# Shaping a minibinder against the toxin YafO

The target is the Pasteurellaceae toxin YafO, or a domain of it: MIYVSVNDDLINFPSIDKIAQGVAVVLETNAEIYPNFLGHYSGLDNHPLAKQYKLSKLHIALSEAELNSSSWRKPKGQSRTSNNFVVFLRHWLCPDYVRILDIIHPDAHERIDSLIPELIEKAEAQFFNLGKSQLEQLNNYKSP

The starting design is a 65-residue minibinder: FEEELEKKKKEIWKKIQKKYPDLSDEELEAAHSFVSNKFALSLYLTGKFPDIEDVLKKFEEIFNN

This is the structural model for those sequences.
Amino acid sequence: MIYVSVNDDLINFPSIDKIAQGVAVVLETNAEIYPNFLGHYSGLDNHPLAKQYKLSKLHIALSEAELNSSSWRKPKGQSRTSNNFVVFLRHWLCPDYVRILDIIHPDAHERIDSLIPELIEKAEAQFFNLGKSQLEQLNNYKSP
Amino acid sequence: FEEELEKKKKEIWKKIQKKYPDLSDEELEAAHSFVSNKFALSLYLTGKFPDIEDVLKKFEEIFNN
Repeated sequence: MIYVSVNDDLINFPSIDKIAQGVAVVLETNAEIYPNFLGHYSGLDNHPLAKQYKLSKLHIALSEAELNSSSWRKPKGQSRTSNNFVVFLRHWLCPDYVRILDIIHPDAHERIDSLIPELIEKAEAQFFNLGKSQLEQLNNYKSP
Repeated sequence: FEEELEKKKKEIWKKIQKKYPDLSDEELEAAHSFVSNKFALSLYLTGKFPDIEDVLKKFEEIFNN
């Protein structure tokens, strides 16, 4: 089972509960099942620090216009693309625990590389330094 | 530089294995990842290796919690 928490500054992001639950669904199903608002899943392997920490992204549609766009209306979730990213990683010791670090929008492709060091520092501060008992006490979302 | 980096990481790794000789394969992989992450972040932010004793202390605090 995958347990998903969100960084402190995301608590009030619109529909964050549905987004975190969606991330859990994608990860539990090994990227075979996607909610309709999530898409292309990949590692951020072009940045050496992001590669080291195994930062990953899921594309996300954040509006009806994006949900209805030709780039998003695809039968397979992995084929859906947008310029908005849900950025996340797994805990180094307890890999069933996942943290959403940020939802980057707009222009995520252009902005992601400059944001990675800040995202890693937030992951260290809010997530990576927690032991299992503390991880269990987080506000964790699960697949519905 | 790569040789000195690997030598320093191995120093920490050996201390972890000495204190925790019964780690599973998954736990050994996690410990290696933790050490590598701390070195990568310190080098990126400061250009210097992290303090070995601080890395060990933090590993133990997290692993035993």

Binder helix 2 runs from the target's Trp92 and Leu93 loop, past Gln52 and Tyr53, to a helix bearing the acidic Glu121 and Glu124. Binder helix 3 covers the same loop, and the tail reaches target Ser133. All structures and binding effects here are computed, and none is an experimental measurement.

Each trial alters the parent sequence, meaning the best design so far, and is compared with it.

## Helix 2 and its surroundings

What happens when binder Asn37, midway along helix 2, changes to Gln? Predicted affinity holds steady, and Asn stays. Asn hydrogen-bonds to target Gln52 and rests against Tyr53. The longer amide bonds to the Gln52 backbone, keeps the Tyr53 contacts and reaches Phe128, while binder Tyr44 loses target His47.

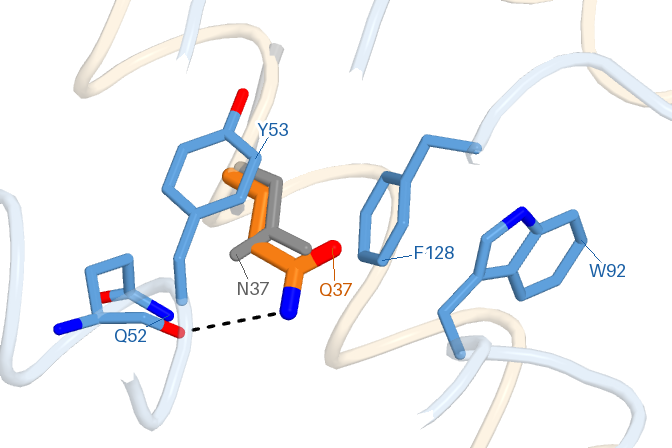
Binder Asn37 (gray) to Gln (orange), with target Gln52, Tyr53, Trp92 and Phe128 in blue. Only one of the repeated predictions is pictured each time, with dashes for its possible hydrogen bonds; the description keeps to bonds found in a majority of the models.

How does the design fare with Ala30 to Trp, earlier in that helix? Predicted affinity falls sharply. The small Ala fits against target Trp92 and Leu93, whereas the variant has no reliably modelled pose, leaving no contacts to explain the loss.

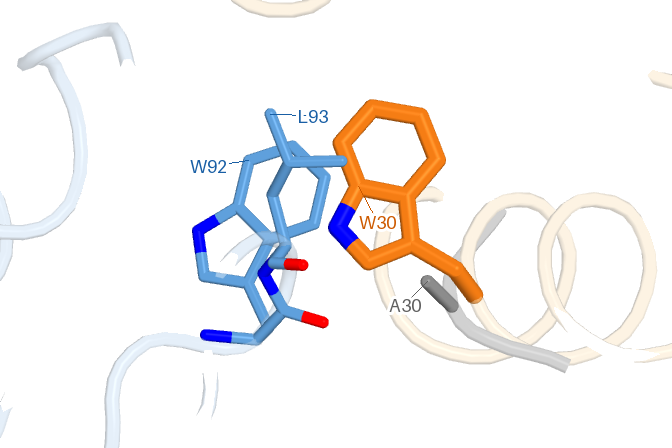
Binder Ala30 to Trp, beside target Trp92 and Leu93.

What about Phe34 to Ile together with Asn37 to Val? The pair is predicted to diminish binding greatly. Phe34 lies against target Trp92 and Asn37 bonds to Gln52, but the variant cannot be placed with confidence. Losing the ring, losing the amide or adding two beta-branched residues to a helix could each contribute.

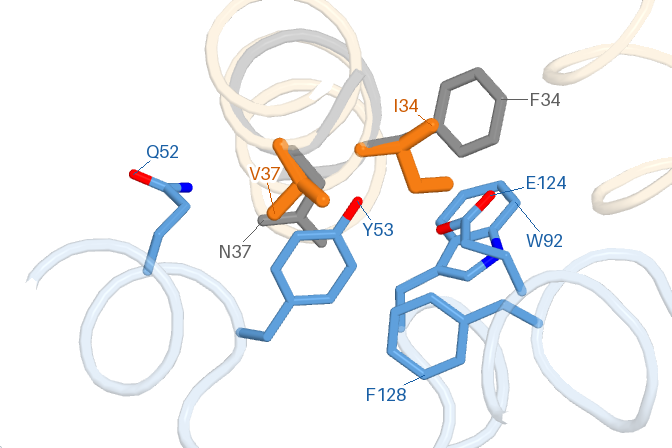
Binder Phe34 to Ile and Asn37 to Val, overlaid on the parent's pose near target Gln52, Tyr53 and Trp92.

Does Lys58 to His, in neighbouring helix 3, make a difference? It gives a poorer predicted binder. Lys only grazes target Asn129 and His makes no lasting contact, so the interface offers little explanation.

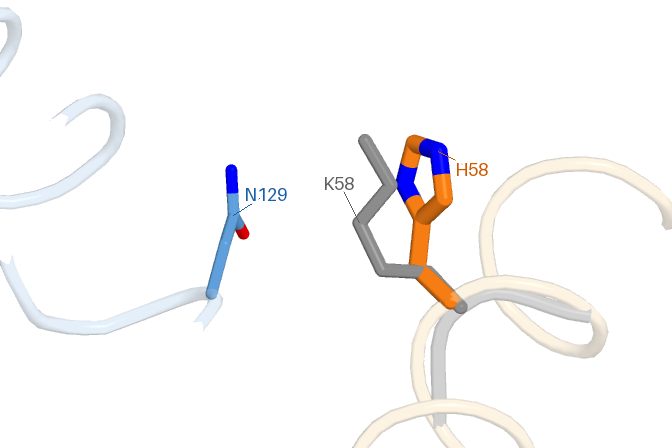
Binder Lys58 to His, near target Asn129.

What follows from changing Asn37 to Phe? Predicted affinity falls. The ring touches target Gln52, Tyr53, Trp92 and Phe128, but the hydrogen bonds disappear, and binder Leu41, Tyr44 and Leu45 all lose some packing. Since Gln is tolerated, this position seems to prefer an amide to hydrophobic bulk.

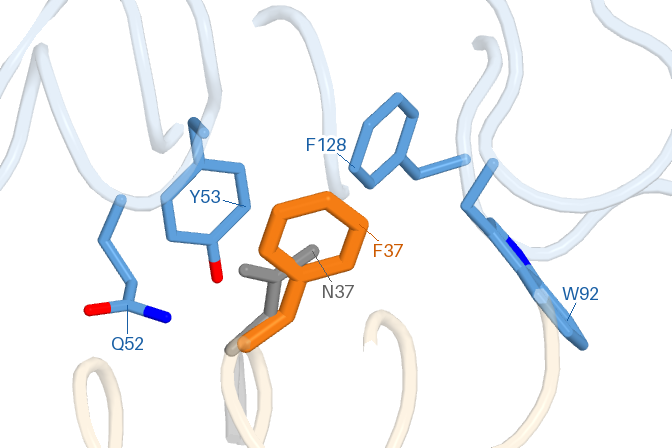
Binder Asn37 to Phe, among target Gln52, Tyr53, Trp92 and Phe128.

What if Ala30 to Gly is combined with Leu45 to Lys, toward opposite ends of helix 2? Predicted affinity rises, and this becomes the parent sequence. Gly gives up most of Ala's packing, only brushing target Trp92. Lys lies against target Glu121 as Leu does and adds a salt bridge. Elsewhere, binder Leu41 and Tyr44 lose target Tyr53 and His47, respectively. The charge pair is a plausible benefit, though this trial cannot separate the two changes.

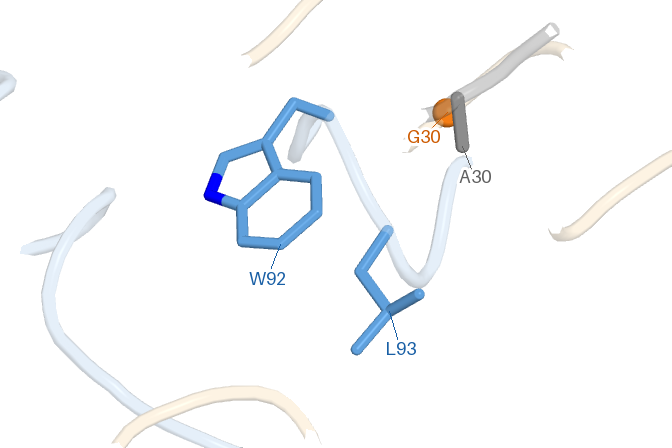
Binder Ala30 to Gly, beside target Trp92 and Leu93.

## Around the target's Trp92 and Ser133

How much does Ile62 to Val, in helix 3, matter? The result is a far poorer predicted binder. Val retains Ile's contacts with target Trp92 and Asn129 and adds Leu130, while binder Lys38 regains a hydrogen bond to Asn129. These contacts do not explain the loss, although the smaller side chain may fill the space less snugly.

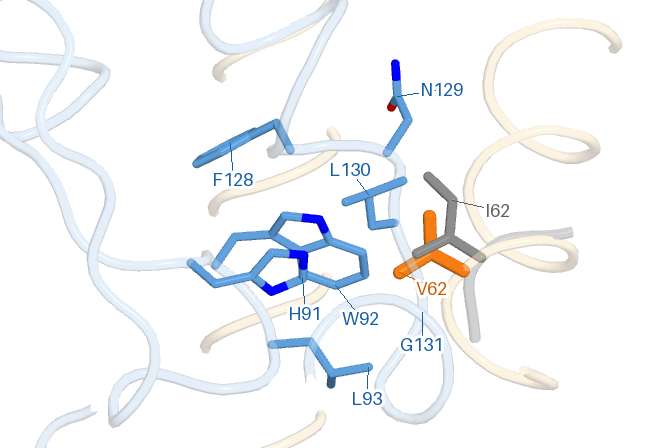
Binder Ile62 to Val, with target residues including Trp92, Asn129 and Leu130.

What does Gly30 to Trp do in this parent sequence? Predicted binding is about the same, so Gly stays. Trp settles against target Trp92 and Leu93, the binder's N-terminal region gains contacts with Pro48 and Gln52, and its tail loses a backbone hydrogen bond to Ser133. Position 30 can therefore hold a large residue. This variant differs from the earlier Trp30 design only by Lys45, which suggests that the lysine helps.

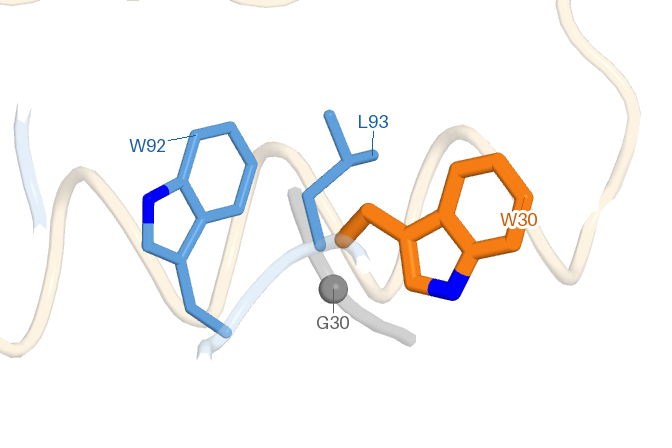
Binder Gly30 to Trp, beside target Trp92 and Leu93.

What comes of Tyr44 to Pro in helix 2, paired with Asn65 to His in the tail? Predicted affinity falls steeply. Tyr's packing against target Leu49 and Pro117 vanishes, as does that of binder Lys45 against Glu121. His keeps the backbone bond to target Ser133 but trades Asn's other hydrogen bonds for packing against Gln134. Proline, which disrupts helices, is the likelier cause, though neither change is isolated here.

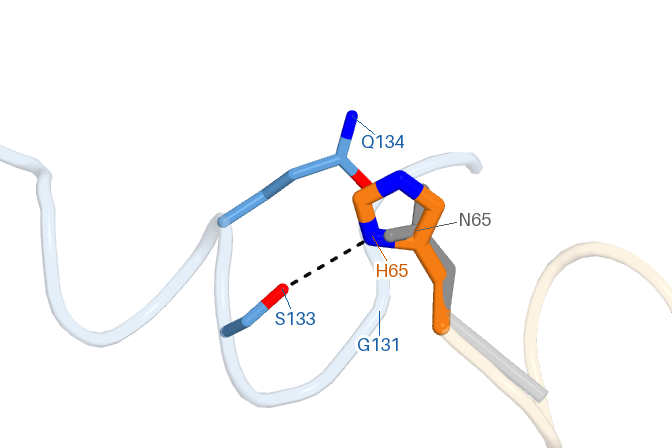
Binder Asn65 to His, near target Gly131, Ser133 and Gln134.

And Ile62 to Leu with Asn65 to Thr? Together they are predicted to diminish binding. Leu touches target Trp92 and Asn129, like Ile, plus Leu130. Thr keeps the backbone bond to Ser133 but loses the side-chain bonds to Ser133 and Gln134. Either altered shape or lost polar contacts could be responsible.

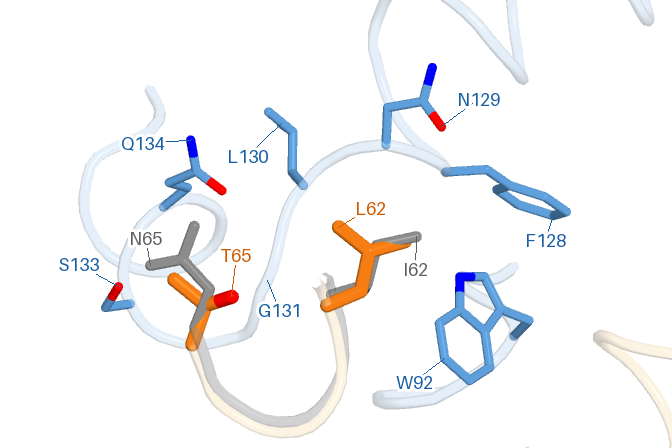
Binder Ile62 to Leu and Asn65 to Thr, with target Trp92, Asn129, Ser133 and Gln134.

## Helix 2 and the target's charged residues

Does Ser33 to Asn shift the balance? Predicted affinity is essentially unchanged, and Ser remains. Ser only skims target Gln52, and Asn skims Gln52 and Lys54, as might be expected of a position at the interface's edge.

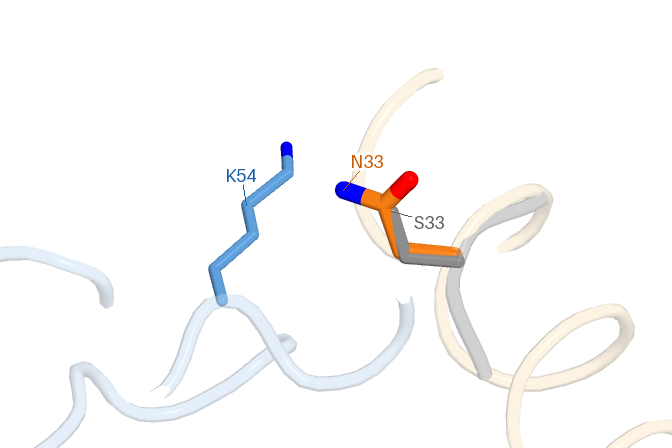
Binder Ser33 to Asn, near target Lys54.

How does Leu41 to Asp play out, two turns further along? It is predicted to diminish binding severely. Leu lies against target Glu124, whereas Asp loses that packing and brings a negative charge close to Glu121. Repulsion from this acidic patch probably compounds the loss of hydrophobic surface.

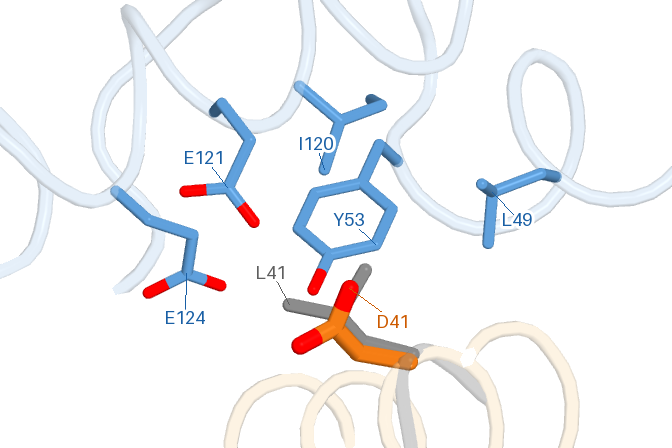
Binder Leu41 to Asp, with target Tyr53, Ile120, Glu121 and Glu124.

What about reversing a charge early in the helix, with Glu29 to Lys? The variant is a comparable predicted binder and is not kept. Glu has only a glancing contact with target Lys54, and Lys has no persistent partner, although binder Leu41 gains target Leu49. Any attraction to Lys54 seems to count for little.

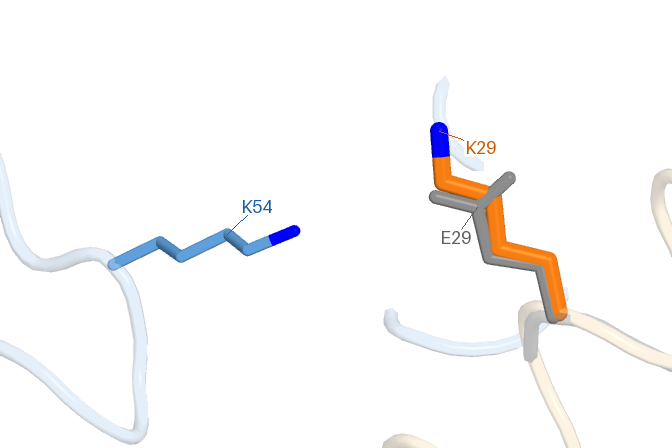
Binder Glu29 to Lys, near target Lys54.

What is the effect of removing a charge, with Lys38 to Gln? It is predicted to boost binding, and Gln joins the parent sequence. A salt bridge to target Glu124 becomes a hydrogen bond to the same residue. A neutral amide may cost less to withdraw from water while still satisfying the carboxylate, so an acid need not be met with a positive charge.

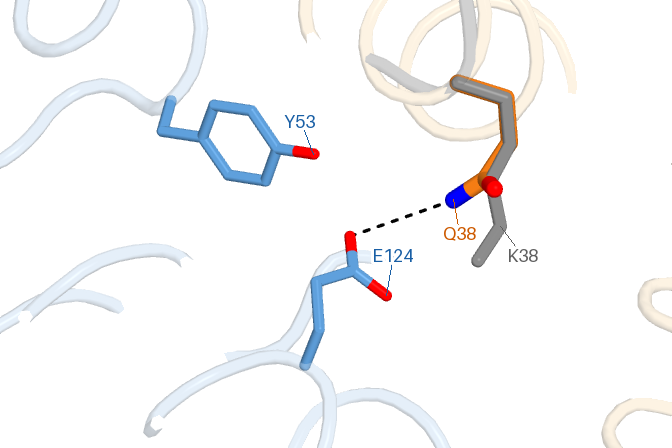
Binder Lys38 to Gln, beside target Tyr53 and Glu124.

Does His32 to Phe, also in helix 2, have an effect? It makes a better predicted binder and is carried forward. Neither residue holds a contact with the target, but binder Phe1 and Glu2 now meet target Pro48, and binder Leu5 meets Gln52. The hydrophobic ring may act indirectly, improving the binder's own packing and positioning helix 1.

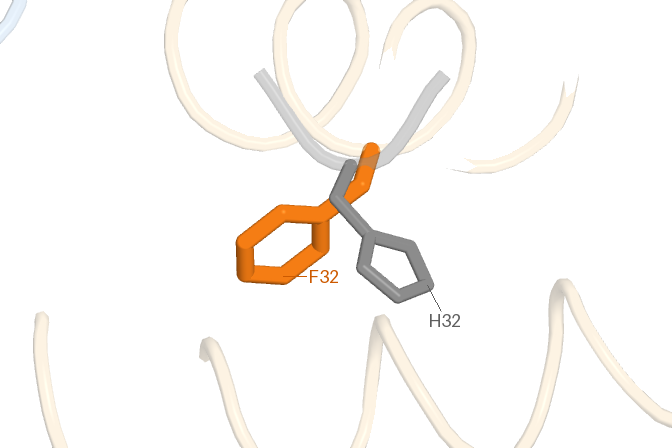
Binder His32 to Phe, with no target residue close enough to draw.

What happens with Lys45 to Tyr? Predicted affinity falls, so Lys stays. Tyr still lies against target Glu121, but a hydrogen bond replaces the salt bridge. The new contacts of binder Phe1, Glu2 and Leu5 also disappear, although binder Lys58 gains a salt bridge to target Glu124. Unlike position 38, this site appears to favor a positive charge.

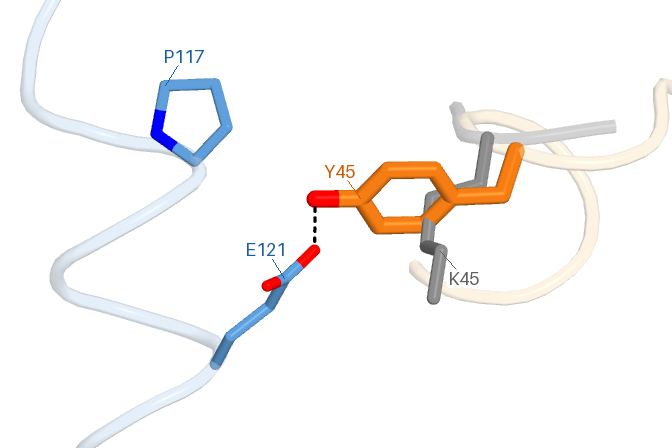
Binder Lys45 to Tyr, beside target Pro117 and Glu121.

## The binder's tail

What does Asn65 to His do on its own? Predicted affinity stays level, and Asn is retained. Both residues make a backbone hydrogen bond with target Ser133, which may explain the tolerance. This points to Pro44 as the cause of the earlier paired loss, although the parent sequence now differs.

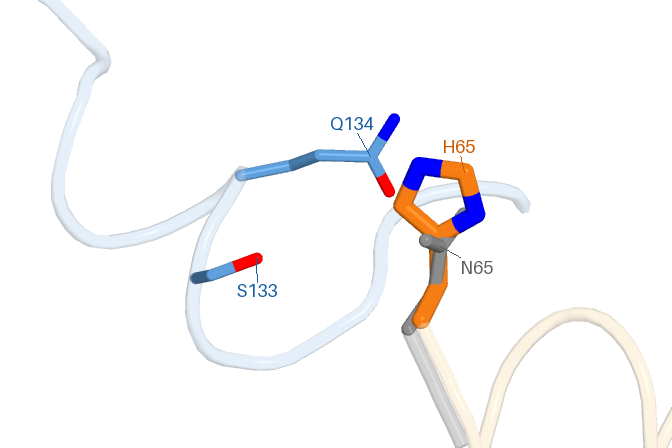
Binder Asn65 to His, near target Ser133 and Gln134.

## The whole interface

The best design, a far better predicted binder than the start, carries Ala30 to Gly, His32 to Phe, Lys38 to Gln and Leu45 to Lys: FEEELEKKKKEIWKKIQKKYPDLSDEELEGAFSFVSNQFALSLYKTGKFPDIEDVLKKFEEIFNN

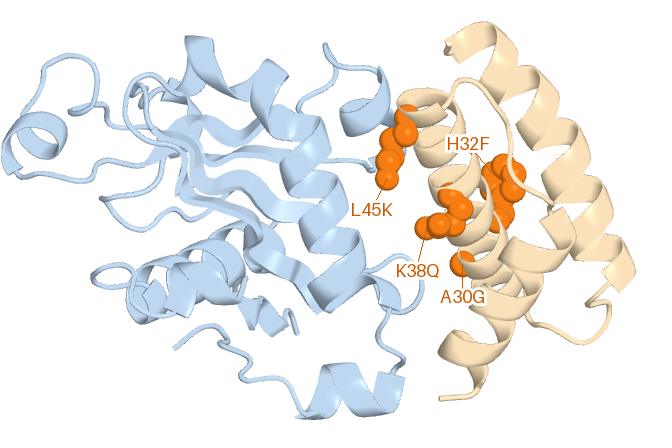
The final complex, with the target pale blue, the binder pale orange and side chains that differ from the start as orange spheres.

The predictions favor a hydrophobic cover for target Trp92 and Leu93, supplied by binder Phe34, Phe59, Ile62 and Phe63, with Ile much preferred to Val at 62. Along helix 2, they favor an amide at 37 for target Gln52 and Tyr53, neutral Gln38 and hydrophobic Leu41 against target Glu124, and positive Lys45 against target Glu121. Binder Tyr44 appears worth keeping over target His47, Leu49 and Pro117, and Phe32 seems to help the binder's N-terminal region reach target Pro48 and Gln52.

Binder positions 29, 33 and 65 tolerate the single changes tried, while bulk at 30 depends on the rest of the sequence. The predictions argue against an acid at 41, a ring at 37 or 45, His at 58, Ile34 combined with Val37 and, most likely, proline at 44.